# Substitutions in a minibinder against a DUF3907 protein

The target is a DUF3907 domain-containing protein from Bacillaceae, or possibly one domain of it.

Target sequence: MSAELIAQIESIDEQIAAIESDLTDFLNHQCVDTILEDEELIDEEYIQSVLKQLRFLEVYCSEGCKALRKLKKHDHLNQEIIDKVFKGIYFKCVTEFFTPKDDLWYEDSRASYADKCSIDLQHKSGVEIEALICKIEPRFQTVREEIDYLEIK

Starting binder, 69 residues: DDDDEDFELDDENFNLEDYFDKAHDLIERMAEVLLLDDDDDDDDDESFNEYWRRFKRRVRRRFRSQLSV

This is the structural model for those sequences.
């Protein structure tokens, strides 16, 4: 495995691991009741769906990290197997974040010109969820860009 | 820990089927790597069905933990 490819695997692993850590910390300290505590207009069913999606992302990122770390340890694997791992991360971690099920939120690509978080929540969700999503969003952007770069090469 | 089959009947009330369908595709795509042994020993690694069963158990525990908060 080339030194360049190893560096790319390490970079994506770092981003995804940081995303997983932030999701784990949030989900261990927040629930529907803590998010609804001070907000009368927040839809409980929407918050349940958002928290469910965040838990999906946490698990997907965890599995992606495991795969990336095994790629580093088993450096004799062929490129087809490596590509399957990158595609798995792209289609299940990155795409599930930017285009979630049931349109829970959506990406406004124009926000990048203003250095703003690109994610618009469908309904009011409170400051805690907004802060988390905008914290992890730049890392998902980086992963998407790095995997797109690999496919161009 | 072998009681996951009883908890699968609870899925009708908890609705994780669509989650597991999507996760199955992910695990299957990466299976050739995920199933590899971390050590140098000669033993075959975990089969896909064993990994998938353990994965579902981990996910159910995480969601049960979320519901109790």
């Amino acid at each position: 495995m080339s030194a360049e490819l190893i560096a790319q695997i390490e970079s994506i692993d770092e981003q995804i691991a940081a995303i997983e850590s932030d999701l784990t910390d949030f989900l261990n300290h927040q629930c529907v009741d803590t998010i609804l505590e001070d907000e009368e207009l927040i839809d409980e069913e929407y918050i349940q769906s958002v928290l469910k999606q965040l838990r999906f992302l946490e698990v997907y990122c965890s599995e992606g990290c495991k795969a990336l770390r095994k790629l580093k340890k088993h450096d004799h694997l062929n490129q087809e197997i490596i590509d399957k791992v990158f595609k798995g991360i792209y289609f299940k971690c990155v795409t599930e974040f930017f285009t979630p099920k049931d349109d829970l939120w959506y990406e406004d690509s124009r926000a990048s010109y203003a250095d703003k978080c690109s994610i618009d929540l469908q309904h009011k969700s409170g400051v805690e969820i907004e802060a988390l999503i905008c914290k992890i969003e730049p890392r998902f952007q980086t992963v998407r860009e790095e995997i797109d770069y690999l496919e161009i090469k | 820990d072998d009681d996951d089959e009883d908890f699968e009947l609870d899925d009708e009330n908890f609705n994780l089927e669509d989650y597991f369908d999507k996760a199955h595709d992910l695990i299957e795509r990466m299976a050739e790597v995920l199933l590899l042994d971390d050590d140098d020993d000669d033993d075959d690694d975990e089969s896909f069905n064993e990994y998938w069963r353990r994965f579902k158990r981990r996910v159910r525990r995480r969601f049960r933990s979320q519901l109790s908060v």

The site is mostly helical. On the target, Phe56, Val59, Tyr60, Ala67, Leu71 and Val85 offer hydrophobic surface among charged residues such as Arg55, Glu63, Lys70, Lys92 and Glu96. The binder meets them with its second and third helices and nearby loops.

Every structure and binding effect here is a computed estimate, not a measurement. Each round modifies the incumbent, the best design so far, and substitutions always refer to the binder.

## Round 1: K22M, L34R, D39A, V69I

This variant's affinity is estimated to be far lower than the incumbent's. Met22 cannot keep the salt bridge to target Glu96, and Arg34 brings positive charge where leucine packs against target Lys66 and Ala67. Position 39 has no steady contact, while Val69 touches target Cys31. The variant cannot be placed reliably, so its own contacts are unknown.

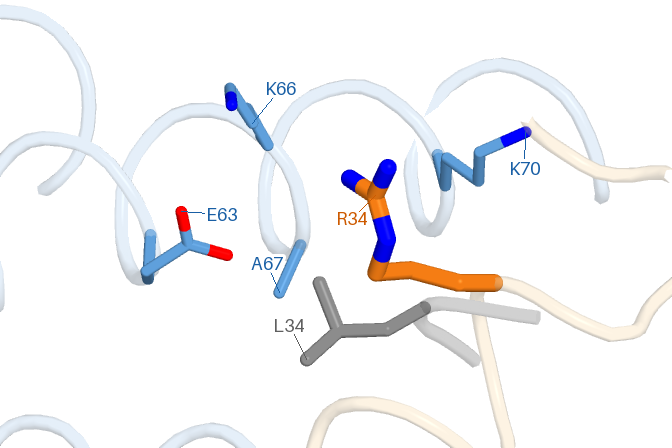
L34R beside target Glu63, Lys66, Ala67 and Lys70, with the old side chain gray, the new orange and target residues blue. Throughout, dashed lines are the polar contacts of just the one model drawn; the text goes by what most predictions agree on, which may be fewer bonds.

## Round 2: L34F

When L34F is applied, predicted binding weakens sharply, and no dependable pose remains. Besides its packing, binder Leu34 makes a backbone hydrogen bond to target Lys70. Phenylalanine is also hydrophobic, so the rigid ring's shape is the likely problem.

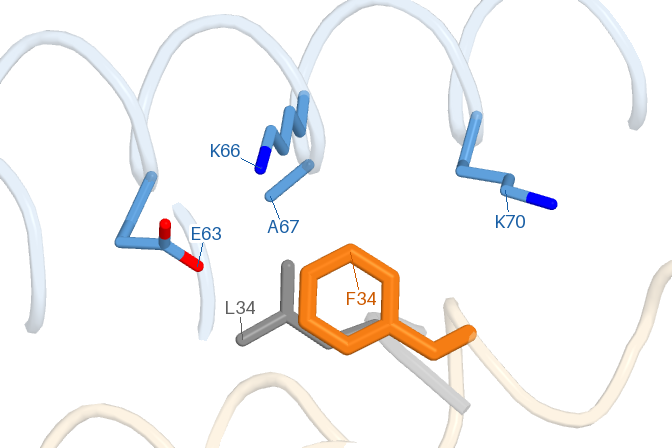
L34F near target Lys66, Ala67 and Lys70.

## Round 3: K22E, D25I, M30L, F63I

With these substitutions, modelled binding drops steeply and the pose becomes uncertain. Glu22 would face like-charged target Glu96, and Ile25 cannot pair with target Lys92. Branched side chains also replace Met30, which lies against target Glu63, Ala67 and Val85, and Phe63, which covers target Lys52, Arg55 and Phe56. Any could contribute.

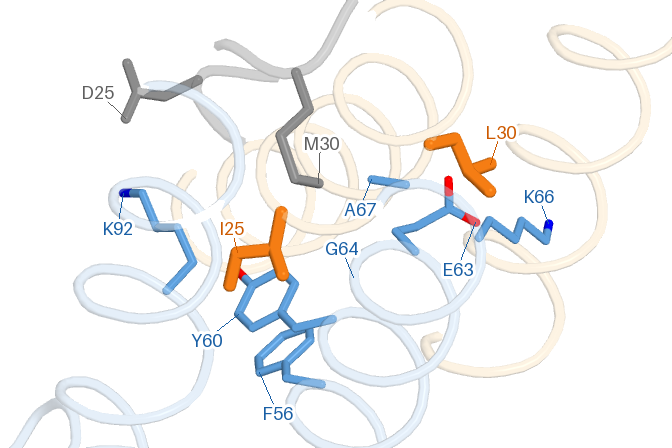
M30L and D25I overlaid on the earlier pose, near target Glu63, Ala67 and Lys92.

## Round 4: L16D, D37L, D39S, Q66D

Carrying these substitutions, the binder is expected to attach less firmly, with no clear placement. Positions 16, 37 and 39 have little or no contact, but Gln66 hydrogen-bonds to target Arg55 and the backbone of target Gln30. Aspartate is shorter and lacks the amide donor, which may matter.

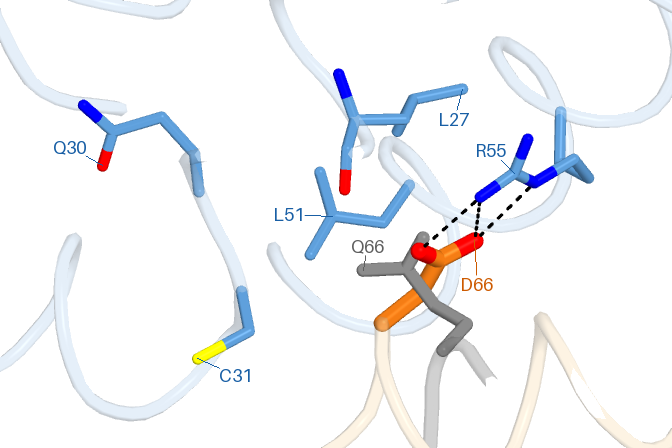
Q66D near target Gln30, Cys31 and Arg55.

## Round 5: L34F, D38R

The L34F/D38R variant's affinity is estimated to be much lower, and its pose is unresolved. Arginine replaces an aspartate that pairs with target Lys70, inviting repulsion. Since L34F alone already causes a large loss, the charge reversal cannot be judged separately.

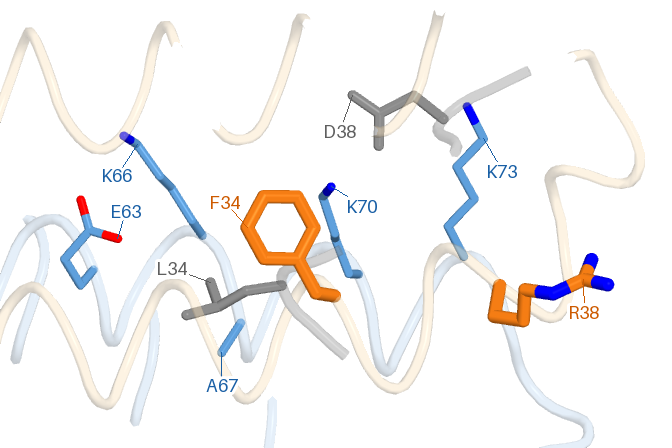
D38R and L34F overlaid on the earlier pose, near target Lys66, Lys70 and Lys73.

## Round 6: A23V, L36G

When A23V and L36G are applied, binding should weaken greatly. Binder Leu36 rests on target His74 and Leu77, and its backbone bonds to target Lys70. Glycine removes that side chain and may loosen the loop, while valine adds bulk where Ala23 grazes target Tyr60. No reliable pose separates these possibilities.

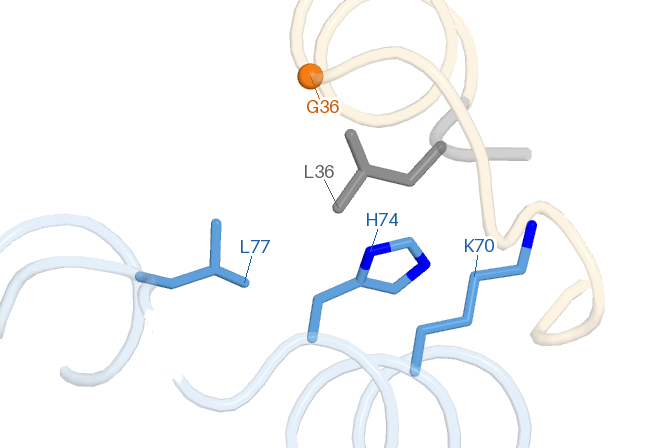
L36G overlaid on the earlier pose, near target Lys70, His74 and Leu77.

## Round 7: Y19F, V33T

With Y19F and V33T, binding falls a long way in the model, leaving the placement doubtful. Position 19 keeps a ring for target Phe56 and Val59 but loses its hydroxyl. Threonine introduces one where Val33 nestles among target Ala67, Lys70, Leu71 and Val85, a largely nonpolar setting that may suit it poorly.

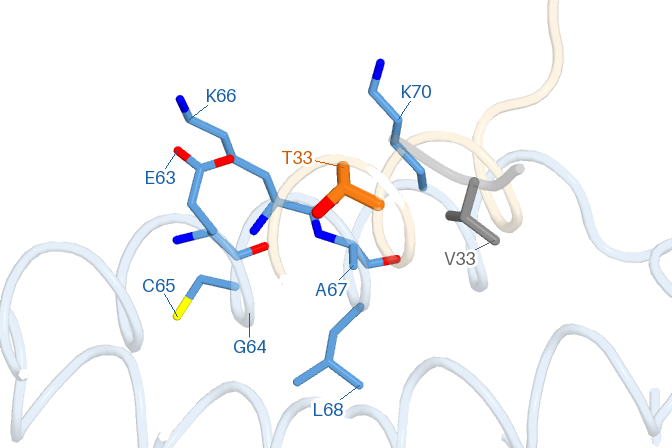
V33T overlaid on the earlier pose, near target Ala67, Leu68 and Lys70.

## Round 8: K22M, A23D, D25S, L36F

Carrying this set, the binder is predicted to hold far less firmly, without a settled pose. The salt bridges to target Glu96 and Lys92 cannot survive, a charge arrives near target Tyr60, and a ring replaces the leucine beside target His74. Their individual costs are unknown.

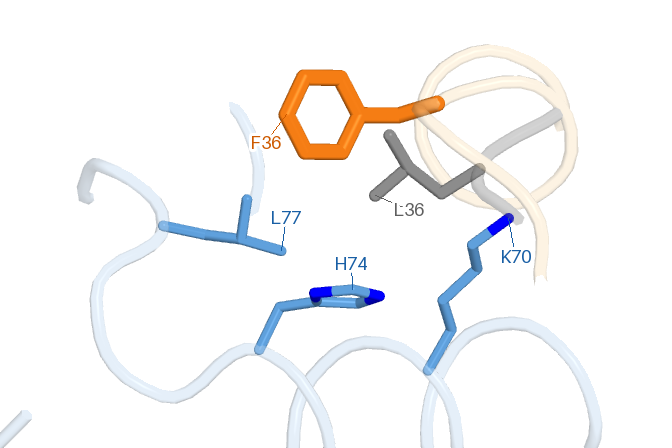
L36F near target Lys70, His74 and Leu77.

## Round 9: Y19L, M30Y, Y51H, R58H

This variant's estimated affinity is far below the incumbent's, and its position is uncertain. Binder Tyr51 hydrogen-bonds to target Glu63 and Arg58 forms a salt bridge with it; the shorter histidines may not reach. Tyr30 could crowd the same region, while Leu19 removes a ring beside target Phe56.

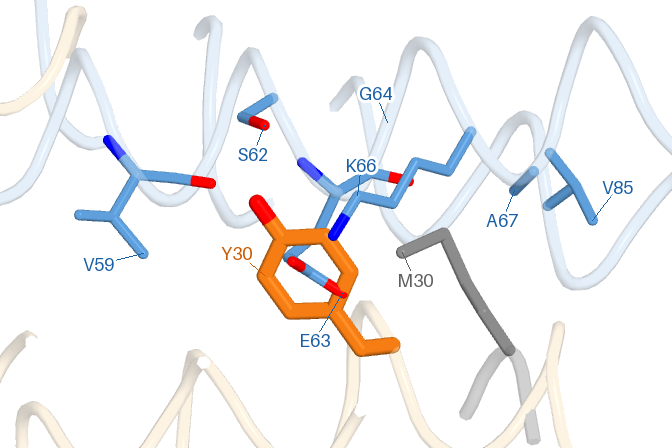
M30Y overlaid on the earlier pose, near target Glu63, Ala67 and Val85.

## Round 10: K22I, V33I

When K22I and V33I are applied, the interaction should weaken markedly, with no trustworthy pose. Ile22 gives up the charge pair with target Glu96, and Ile33 adds a carbon beside target Ala67 and Val85. Lost attraction, crowding or both could be responsible.

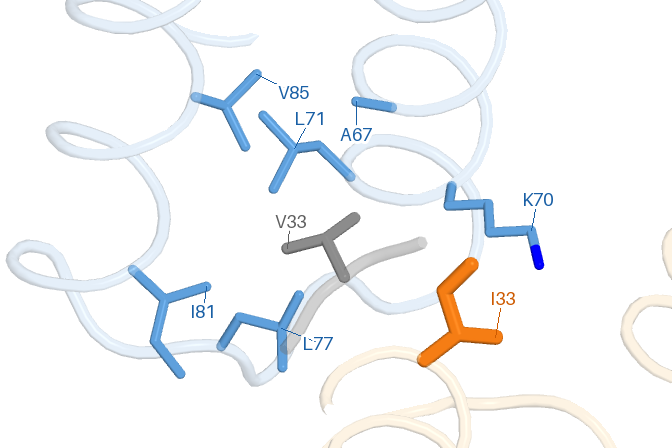
V33I overlaid on the earlier pose, near target Ala67, Leu71 and Val85.

## Round 11: R29G, R62I

With R29G and R62I, computed binding plunges and the placement is lost. Binder Arg29 lies along target Lys84 and Lys87, and Arg62 along target Arg55 and Val59. Both long side chains disappear, and glycine may also destabilize the second helix.

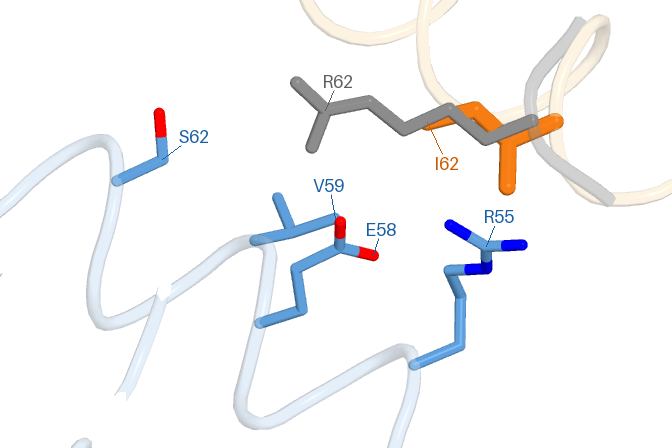
R62I overlaid on the earlier pose, near target Arg55, Glu58 and Val59.

## Round 12: F63E

Carrying F63E, the binder is expected to attach much less firmly, in no well-defined pose. Glutamate might seem a good partner for target Lys52 and Arg55. However, binder Phe63 packs against them and target Phe56, suggesting that this spot needs a broad nonpolar face more than an opposite charge.

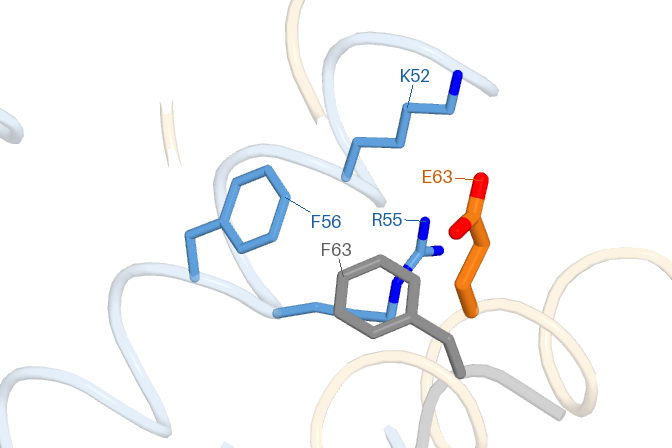
F63E near target Lys52, Arg55 and Phe56.

## Round 13: K22R, R62I

The K22R/R62I variant's affinity is estimated to be far lower, again without a reliable pose. Arg22 preserves the positive charge facing target Glu96. Suspicion therefore falls on R62I, shared with round 11, although neither round isolates it.

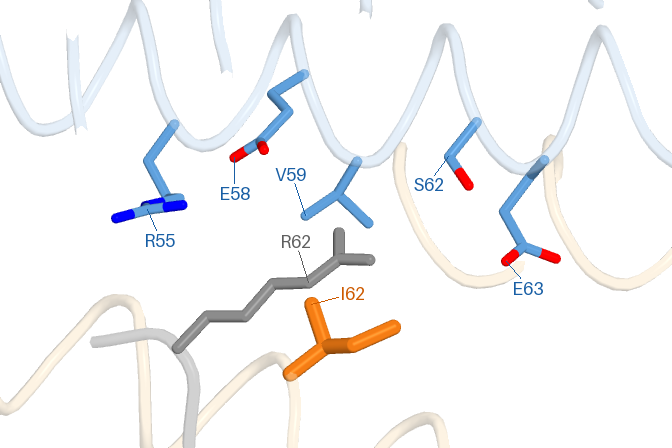
R62I overlaid on the earlier pose, near target Arg55, Val59 and Glu63.

## Round 14: N15G

When N15G is applied, binding should strengthen, and this variant becomes the incumbent. The backbone hydrogen bond from this loop position to target Lys52 fades to a glancing contact. Nearby, however, binder Leu16 gains packing on target Lys52, Tyr19 on target Gln53, and Lys22 on target Lys92. Glycine's flexibility may let the adjoining helix settle more closely.

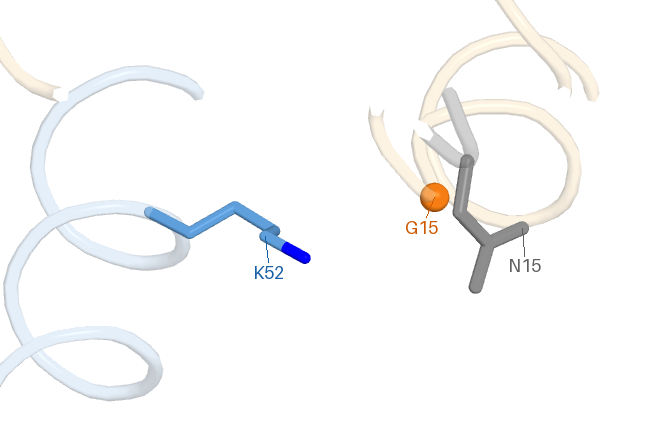
N15G beside target Lys52.

## Round 15: E32P, V59T

With E32P and V59T, modelled binding rises, and both are carried forward. Pro32 still touches target Ile81 but loses the salt bridge to target Lys84. Thr59 retains contact with target Phe56 but not target Val59, while binder Gln66 gains packing on target Leu51. These contacts do not clearly explain the gain.

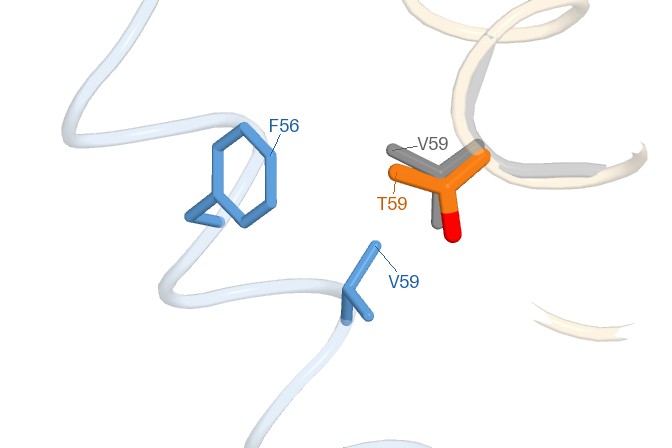
V59T near target Phe56 and Val59.

## Round 16: A23E, I27M, F63I, V69I

Carrying these substitutions, the binder is predicted to grip far less firmly and cannot be placed with confidence. Glu23 adds charge near target Tyr60, Met27 alters packing on target Glu63, and position 69 now lacks steady contact. Removing the Phe63 ring from target Lys52 and Arg55 is a plausible cause, given round 12.

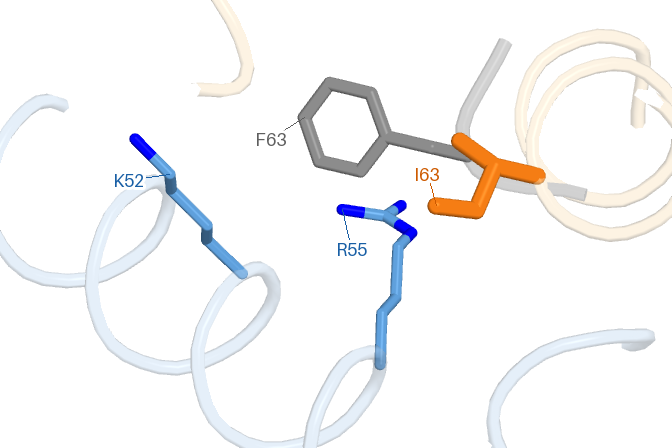
F63I near target Lys52 and Arg55.

## Round 17: D2E

The D2E variant's estimated affinity is close to the incumbent's, so it is not kept. Both side chains are acidic, and neither makes steady contact with the target.

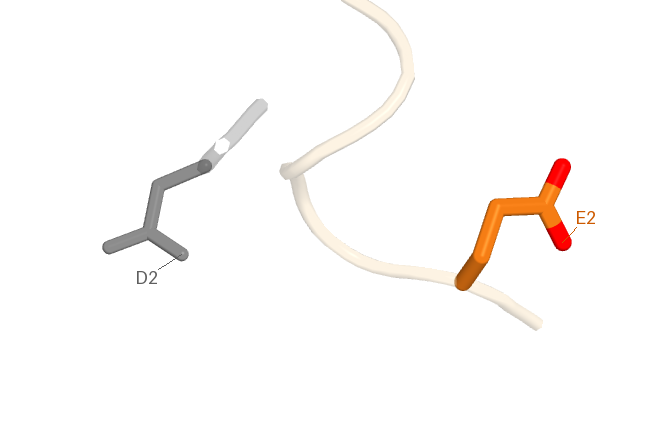
D2E with the old binder overlaid on the new pose, and no target residue near enough to draw.

## Round 18: Y19P, L26F, I27L, S65R

When these substitutions are applied, binding should strengthen, and all are retained. Pro19 gives up tyrosine's contacts with target Lys52, Gln53 and Lys101, but keeps target Phe56 and adds a backbone hydrogen bond to target Tyr60. Proline often suits the start of a helix. Phe26 presents a larger face to target Tyr60, Gly88 and Lys92, and Leu27 still meets target Glu63.

Where Ser65 only brushed target Arg55, the longer Arg65 hydrogen-bonds to target Asn28. Binder Gln66 gains bonds to the backbone of target Leu27, Gln30 and Val32, while binder Arg29 and Pro32 lose their packing. The credit belongs to the combination.

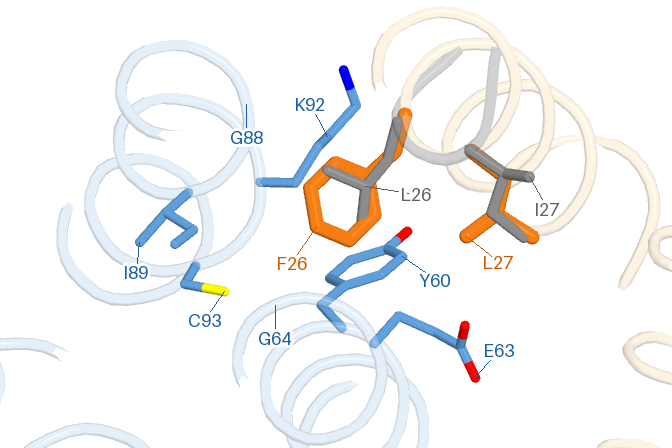
L26F and I27L near target Tyr60, Glu63, Gly88 and Lys92.

## The resulting design

The best design carries N15G, Y19P, L26F, I27L, E32P, V59T and S65R. It is predicted to bind far better than the start, with a confidently modelled interface.

Final sequence: DDDDEDFELDDENFGLEDPFDKAHDFLERMAPVLLLDDDDDDDDDESFNEYWRRFKRRTRRRFRRQLSV

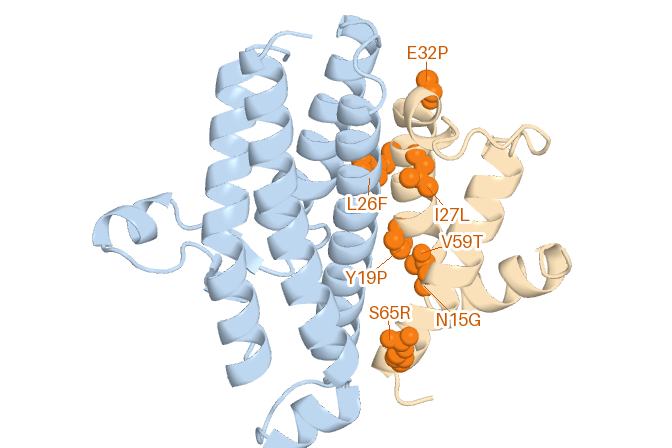
The final complex, with the target pale blue, the binder pale orange and substituted side chains as orange spheres.

## What the target wants

The predictions favor closely fitted hydrophobic side chains along the binder's second helix: Phe26 against target Tyr60, Met30 and Val33 against target Ala67 and Val85, and Leu34 and Leu36 around target Lys70. In the third helix they favor an aromatic Phe63 over target Lys52 and Arg55. Single substitutions support Leu34, Phe63 and a flexible Gly15 most directly; the other preferences rest on combinations and contacts.

Around this core, the favored design pairs binder Asp18, Lys22, Asp25 and Arg62 with target Lys101, Glu96, Lys92 and Glu58, respectively. Binder Tyr51 hydrogen-bonds to target Glu63, while Arg65 and Gln66 reach the stretch from target Leu27 to Val32.

The predictions argue against a ring at position 34 or an acid at 63 and, less directly, against shortening Arg62 or removing the charge pairs at 22 and 25. Even a chemically conservative substitution can be costly where the fit is close.